# Editing a minibinder against a Salinarchaeum UspA-like protein

The target is the universal stress protein UspA-like protein from Salinarchaeum, possibly a single domain of it.

Target sequence: MSYLVPFDDSPLSRTALRRAGEFGRVMDERVVALVVVPPSTDYAREKGWIDPGEPYDADRIERGLRAAAREIAPDAEVRVETTEETDYRASMTTDVVRRIRQVAGDLEASVLFIGTANAGSVVTPVASVGSPVSDDPQYDVHLVRHADEDLAD

Starting binder: RREIFEKIRKLMKKLFKAFKEGDREEMLKLLAKLKKLFKELGNPEFERLFNRIMIFVAAGGENEEPPDAEREARELVREFERLEEEEEQ

Modelled complex:
Amino acid sequence: MSYLVPFDDSPLSRTALRRAGEFGRVMDERVVALVVVPPSTDYAREKGWIDPGEPYDADRIERGLRAAAREIAPDAEVRVETTEETDYRASMTTDVVRRIRQVAGDLEASVLFIGTANAGSVVTPVASVGSPVSDDPQYDVHLVRHADEDLAD
Amino acid sequence: RREIFEKIRKLMKKLFKAFKEGDREEMLKLLAKLKKLFKELGNPEFERLFNRIMIFVAAGGENEEPPDAEREARELVREFERLEEEEEQ
Repeated sequence: MSYLVPFDDSPLSRTALRRAGEFGRVMDERVVALVVVPPSTDYAREKGWIDPGEPYDADRIERGLRAAAREIAPDAEVRVETTEETDYRASMTTDVVRRIRQVAGDLEASVLFIGTANAGSVVTPVASVGSPVSDDPQYDVHLVRHADEDLAD
Repeated sequence: RREIFEKIRKLMKKLFKAFKEGDREEMLKLLAKLKKLFKELGNPEFERLFNRIMIFVAAGGENEEPPDAEREARELVREFERLEEEEEQ
């Protein structure tokens, strides 16, 4: 059983990771920071992982995000994933969310700690109205709505 | 079995008092104790309820107004009582 934290080094994701680290230590639960790095320069720039005009370098981006995650939650395991295009017209954000849900299932995560930016698609998995409990996601979600003051910078 | 339910009820009361008082250290200590007891019940619905209780405590720092914090706490207690009643049937 584990806590999963989608991490992109945004103030909300940093706050979510710190909180999961604190609760994970107290609850004796494994904490996994999940970093999804799709092969997209535009996405990386939108996330602020690279400066305008800076070339895309997946290894450098990954190293930076691992370091940032470890600074916030030293005891957390950091897992880096990419996306694979399985839908010709899916947005990169949709692919990232799909990967997060897939990893959550693979890890049998008990609680996801998520900043609100991508919460809608991850928090409300597509489930039939009135379906048996077995169709529901097996994890709960803690939504982080406000960044800790010292992590907002 | 009934002893575990009574212990959980007592600890939830203490937890919500600590939450109201802002005693973070006590809240975390009580959550750890509650987790062990909920796990002893072995029913996935109780484990899900514990996660909701933990999330309620974790979210408490974001609620600057206590508009319905007491309402949320009462809902968690009612859900516990509902699950307890269902198990007795």

All structures and outcomes here are computed predictions, untested by experiment.

## Round 1: L31F+M54F

Binder L31 rests on target M27, and binder M54 sits against target Y3, F23, V111 and F113. Is L31F+M54F worth making?

Result: Probably not; binding is predicted to fall sharply. No reliable pose emerges. Rigid rings may be too bulky for this hydrophobic patch, though either edit could be responsible. The starting design remains the reference.

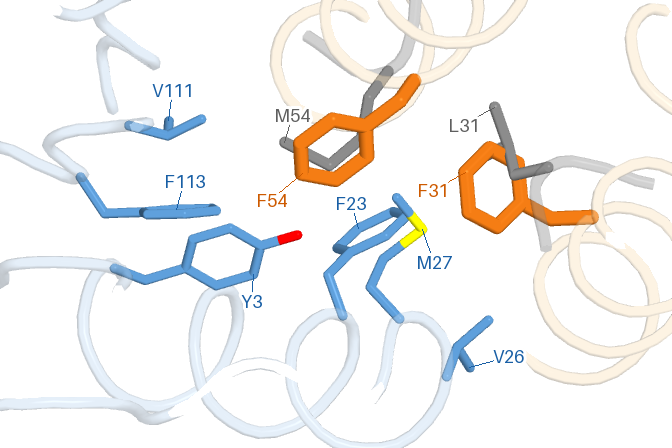
L31F and M54F near target Y3, F23, M27, V111 and F113, with old side chains gray, new ones orange and target residues blue. These views use one predicted model apiece and draw its polar contacts as dashes; some don't hold up in repeat predictions, and the text doesn't count them.

## Round 2: K35R+F50Y

Binder K35 and F50 both touch target M27. K35 also hydrogen-bonds to its backbone and forms a salt bridge with target E29. Is K35R+F50Y predicted to bind more strongly?

Result: No, it appears to bind more weakly. Both new residues keep their M27 contacts, but R35 no longer engages E29. Losing that charge pair may explain why the reference stays ahead.

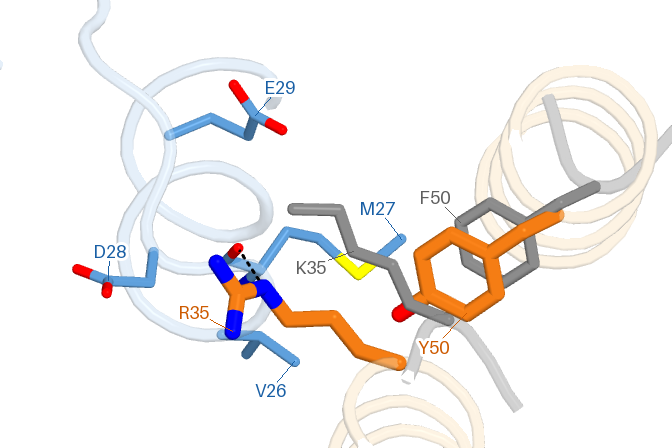
K35R and F50Y beside target V26, M27 and E29.

## Round 3: L28M+E62Q

Binder L28, in helix 2, lies against target E22, F23 and V26. Binder E62, in helix 3, forms a salt bridge with target R19, hydrogen-bonds to the R145 backbone and touches H146. Is L28M+E62Q neutral for binding?

Result: No, it is predicted to help, and it becomes the reference. M28 keeps F23 and V26 while leaving E22. Q62 gives up its predecessor's contacts to hydrogen-bond with and lie against R19. Flexible methionine may suit the nonpolar surface, or removing a negative charge may suit this acidic target.

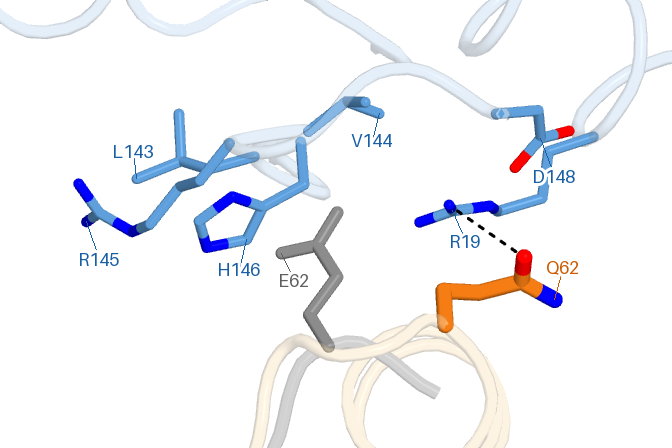
E62Q near target R19, R145 and H146.

## Round 4: A58S+N63H

Binder A58 nestles against target F23 and H142, while loop residue N63 has no lasting target contact. Would A58S+N63H pay off?

Result: Probably not; weaker binding is predicted, so the reference stands. S58 adds a hydrogen bond to H142, but binder Q62 loses its bond to target R19, and H63 stays unengaged. Placing a hydroxyl against the F23 ring may cost more than the new bond returns.

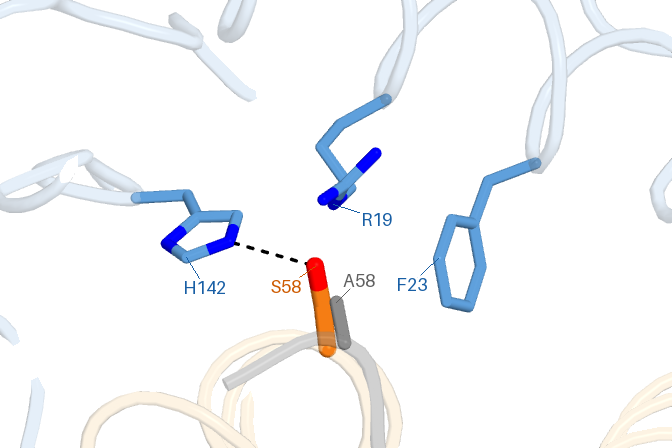
A58S beside target R19, F23 and H142.

## Round 5: K39E+R48H

Binder K39 makes no regular contact with the target. Binder R48 forms a salt bridge with target D140 and a hydrogen bond to the P137 backbone. Should K39E+R48H bind more strongly?

Result: Yes, stronger binding is predicted, and this is the new reference, carrying L28M+E62Q with it. H48 hydrogen-bonds to D140, and binder N51 now does too. The shorter histidine may let N51 settle against that carboxylate. E39 lands near the like-charged target E29, which offers no obvious benefit.

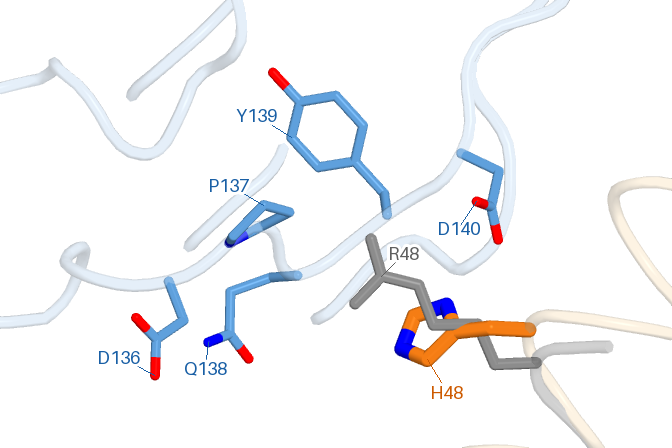
R48H near target P137 and D140.

## Round 6: F46L+I55V

Binder F46 does not consistently touch the target, whereas I55 fits against target V111, D140 and H142. Does F46L+I55V leave binding unchanged?

Result: No, it is predicted to be very detrimental, and both edits are dropped. V55 touches V141 and H142 but loses V111 and D140, and binder N51 loses its bond to D140. Valine may be too short to span the site. L46 stays off the interface, though it could affect the binder's fold.

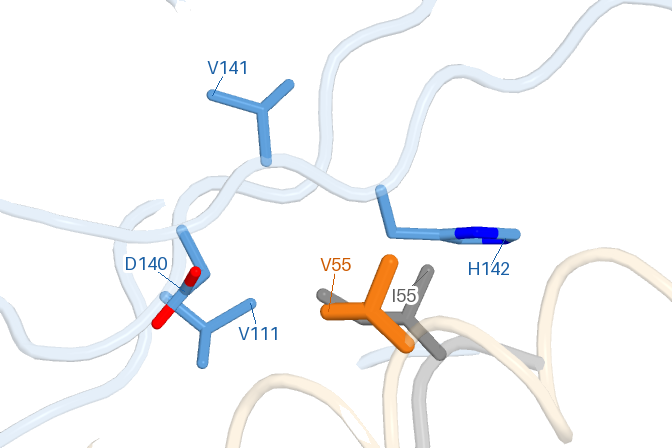
I55V among target V111, D140, V141 and H142.

## Round 7: R52V+I55L

Binder R52 only grazes target D140, and I55 meets target V111, D140 and H142. Is there anything to gain from R52V+I55L?

Result: Probably not; a large drop in binding is predicted, leaving the reference in place. V52 still grazes D140 and L55 keeps isoleucine's partners. However, binder M54 slips from target V111 and F113 toward M27, and binder L31 loses target F23. Leucine's different branching may disturb neighboring packing, though removing the arginine could also matter.

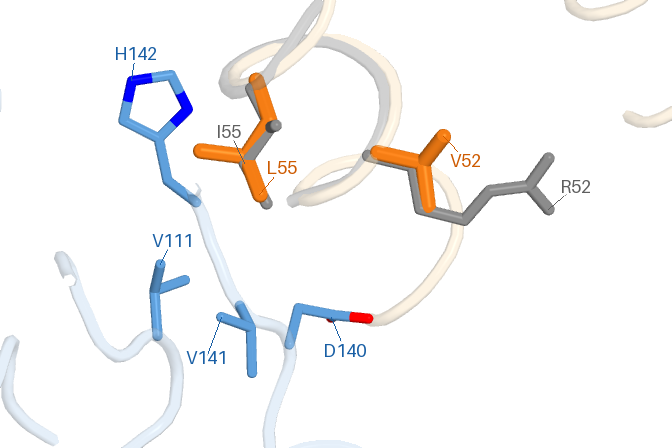
R52V and I55L near target V111, D140 and H142.

## Round 8: F46L+H48R

Binder F46 has no settled target partner, and H48 hydrogen-bonds to target D140. Is F46L+H48R expected to bind more tightly?

Result: No, predicted binding weakens, and the reference is kept. R48 recovers its salt bridge to D140 and its bond to the P137 backbone, while binder N51 loses its bond to D140. This mirrors round 5 and suggests that histidine is the better companion for N51, although F46L clouds the comparison.

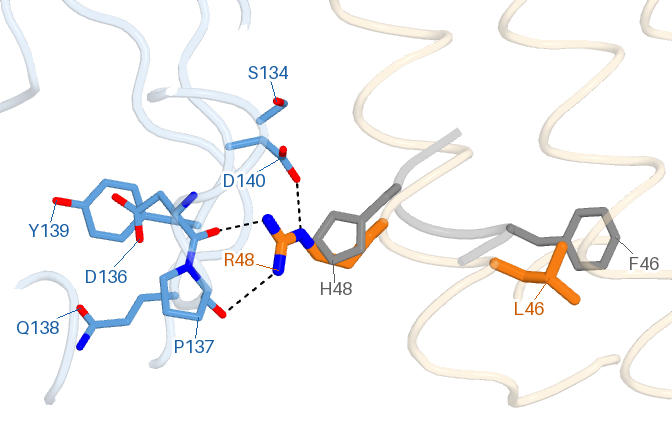
F46L and H48R, with target P137 and D140.

## Round 9: E3Y+I55V

Binder E3, in helix 1, has no stable target contact, while I55 lies on target V111, D140 and H142. Is E3Y+I55V a neutral change?

Result: No, it is predicted to hurt and is not kept. Y3 of the binder finds no partner. As in round 6, V55 loses target V111 and D140, and the bond from binder N51 to D140 disappears. The same losses alongside a different second edit point toward valine as the cause.

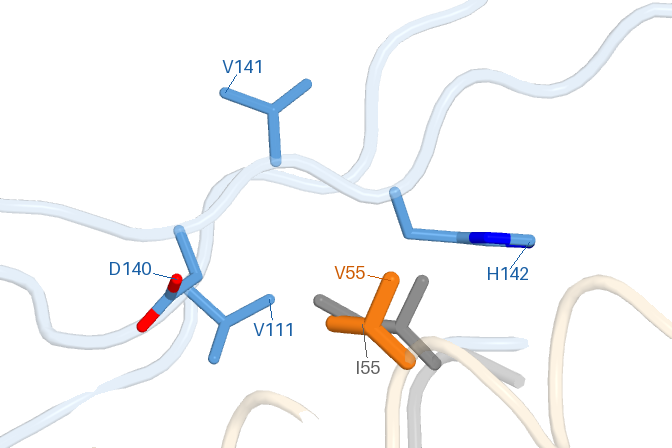
I55V beside target V111, D140, V141 and H142.

## Round 10: A59H+Q62W

Binder A59 brushes target H142, and Q62 leans on target R19. Is A59H+Q62W worth trying?

Result: Not for binding; little change is expected, and the reference stays. W62 reaches both R19 and F23, H59 only skims the target, and binder N63 gains hydrogen bonds to R19 and the L143 backbone. These gains may be offset elsewhere, as binder L31, N51 and M54 lose contacts with target F23, D140 and F113, respectively.

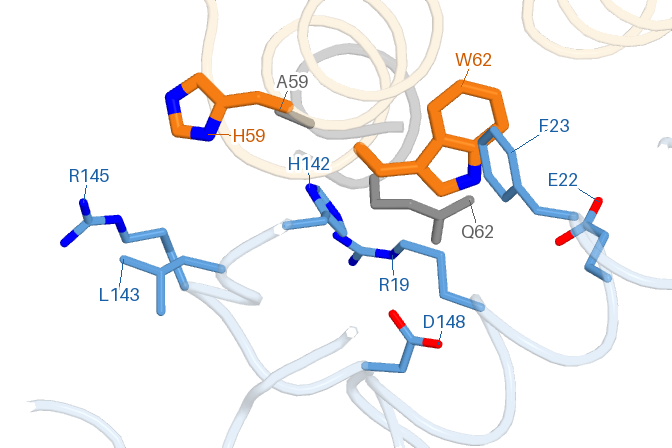
A59H and Q62W near target R19, F23, H142, L143 and R145.

## Round 11: I55H+E64D

Binder I55 sits against target V111, D140 and H142, while loop residue E64 has no persistent contact. Is I55H+E64D predicted to strengthen binding?

Result: No, it appears to bind much more weakly than the reference and is set aside. H55 hardly reaches D140, and D64 just brushes target R145 and H146. The binder shifts, separating its L31 from target M27 and its K35 from target E29. A flat, polar ring probably cannot replace isoleucine's hydrophobic fit.

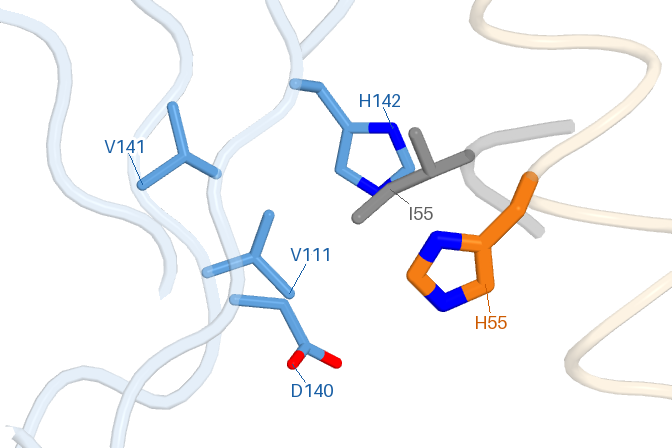
I55H near target V111, D140 and H142.

## Round 12: H48Y+N51Y

Binder H48 and N51 both hydrogen-bond to target D140, and N51 also lies against target V111. Is H48Y+N51Y neutral for binding?

Result: No, it is predicted to be highly detrimental, so the reference holds. The variant has no dependable pose. Tyrosine can donate a hydrogen bond, but these long rings may crowd the site and carry their hydroxyls past D140.

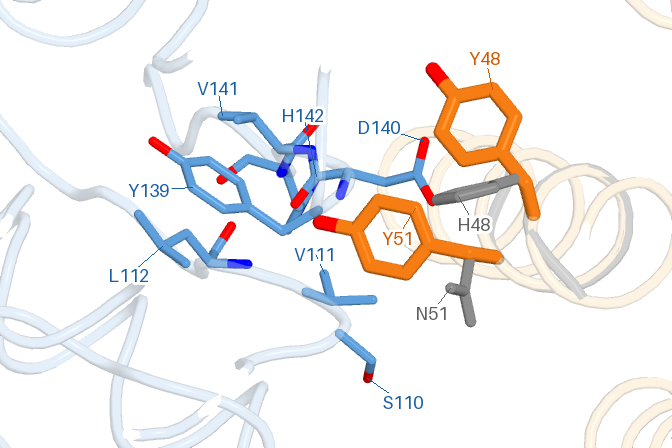
H48Y and N51Y, overlaid on the reference pose, near target S110, V111 and D140.

## Round 13: L31K+E47R

Binder L31 covers target F23 and M27, while E47 makes only glancing contact with target M1. Would L31K+E47R be worthwhile?

Result: Probably not; predicted binding falls steeply, and neither edit is kept. No convincing pose is found. Burying lysine's charge against nonpolar side chains is a likely cost, though E47R may contribute.

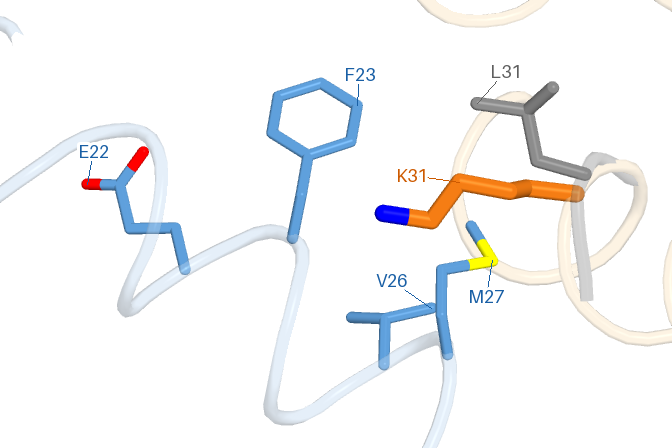
L31K, overlaid on the reference pose, near target F23 and M27.

## Round 14: N51Y+E64Q

Binder N51 touches target V111 and hydrogen-bonds to D140, while E64 has no regular partner. Should N51Y+E64Q bind more strongly?

Result: No, far weaker binding is predicted, and the reference is unchanged. The pose is uncertain even with H48 intact. N51Y is shared with round 12, which suggests that this position lacks room for tyrosine.

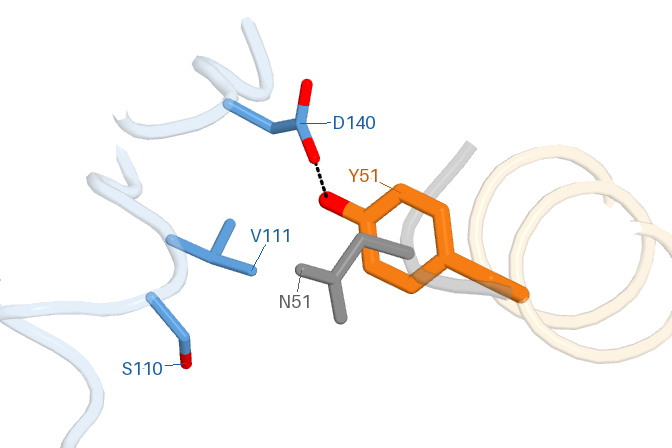
N51Y beside target S110, V111 and D140.

## Round 15: L31A+A59K

Binder L31 rests on target F23 and M27, and A59 lightly touches target H142. Does L31A+A59K leave binding as it is?

Result: No, it is predicted to do considerable harm and is discarded. A31 loses F23 and scarcely reaches M27, while K59 only grazes H142. Alanine probably leaves a gap. With the phenylalanine and lysine variants, this suggests that position 31 needs a medium-sized hydrophobic side chain, although it was never edited alone.

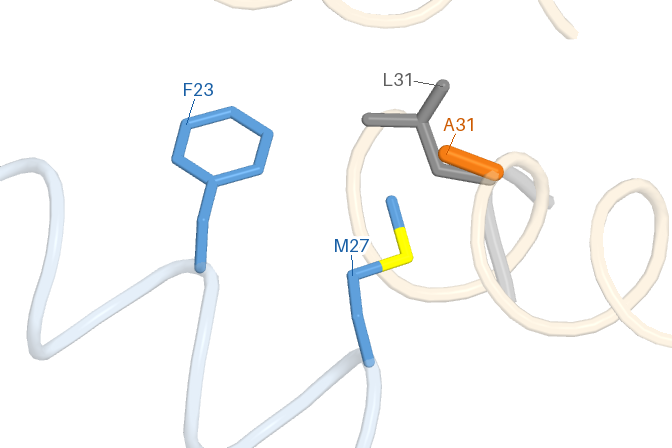
L31A beside target F23 and M27.

## What this target wants from a binder

The best design is the round 5 reference, L28M+K39E+R48H+E62Q, which has a confidently modelled interface and is predicted to bind far better than the start.

Final binder: RREIFEKIRKLMKKLFKAFKEGDREEMMKLLAKLKKLFEELGNPEFEHLFNRIMIFVAAGGQNEEPPDAEREARELVREFERLEEEEEQ

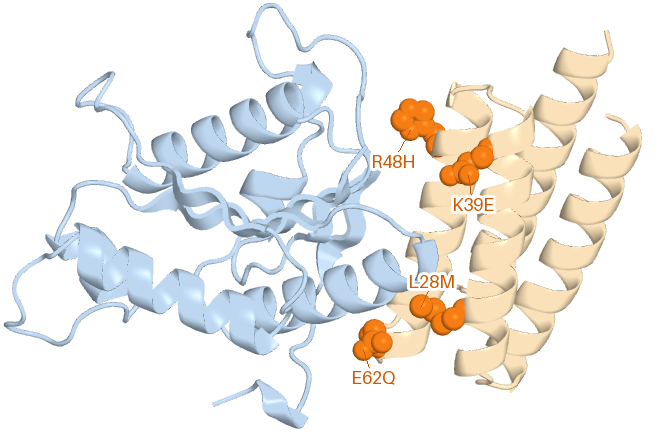
The final complex, with the target pale blue, the binder pale orange and side chains that differ from the start as orange spheres.

The predictions favor a closely fitted hydrophobic center. In binder helix 2, M28 and L31 cover target F23, V26 and M27. In helix 3, F50 meets target M27, M54 spans Y3, F23, V111 and F113, and a small A58 fits against F23 and H142. Position 55 appears to need isoleucine's particular shape, since variants with valine, leucine or histidine all fare worse.

Around that center, the predictions favor compact hydrogen-bond donors, binder H48 and N51, at target D140. The best design also keeps salt bridges from binder R24 and K35 to target E22 and E29. Position 62, beside target R19, seems more forgiving, with uncharged glutamine and tryptophan appearing in comparable designs.

The predictions argue against shrinking, enlarging or charging position 31, placing tyrosine at 51, or adding peripheral contacts at the expense of central packing. Because the edits come in pairs, these preferences for individual positions remain inferences.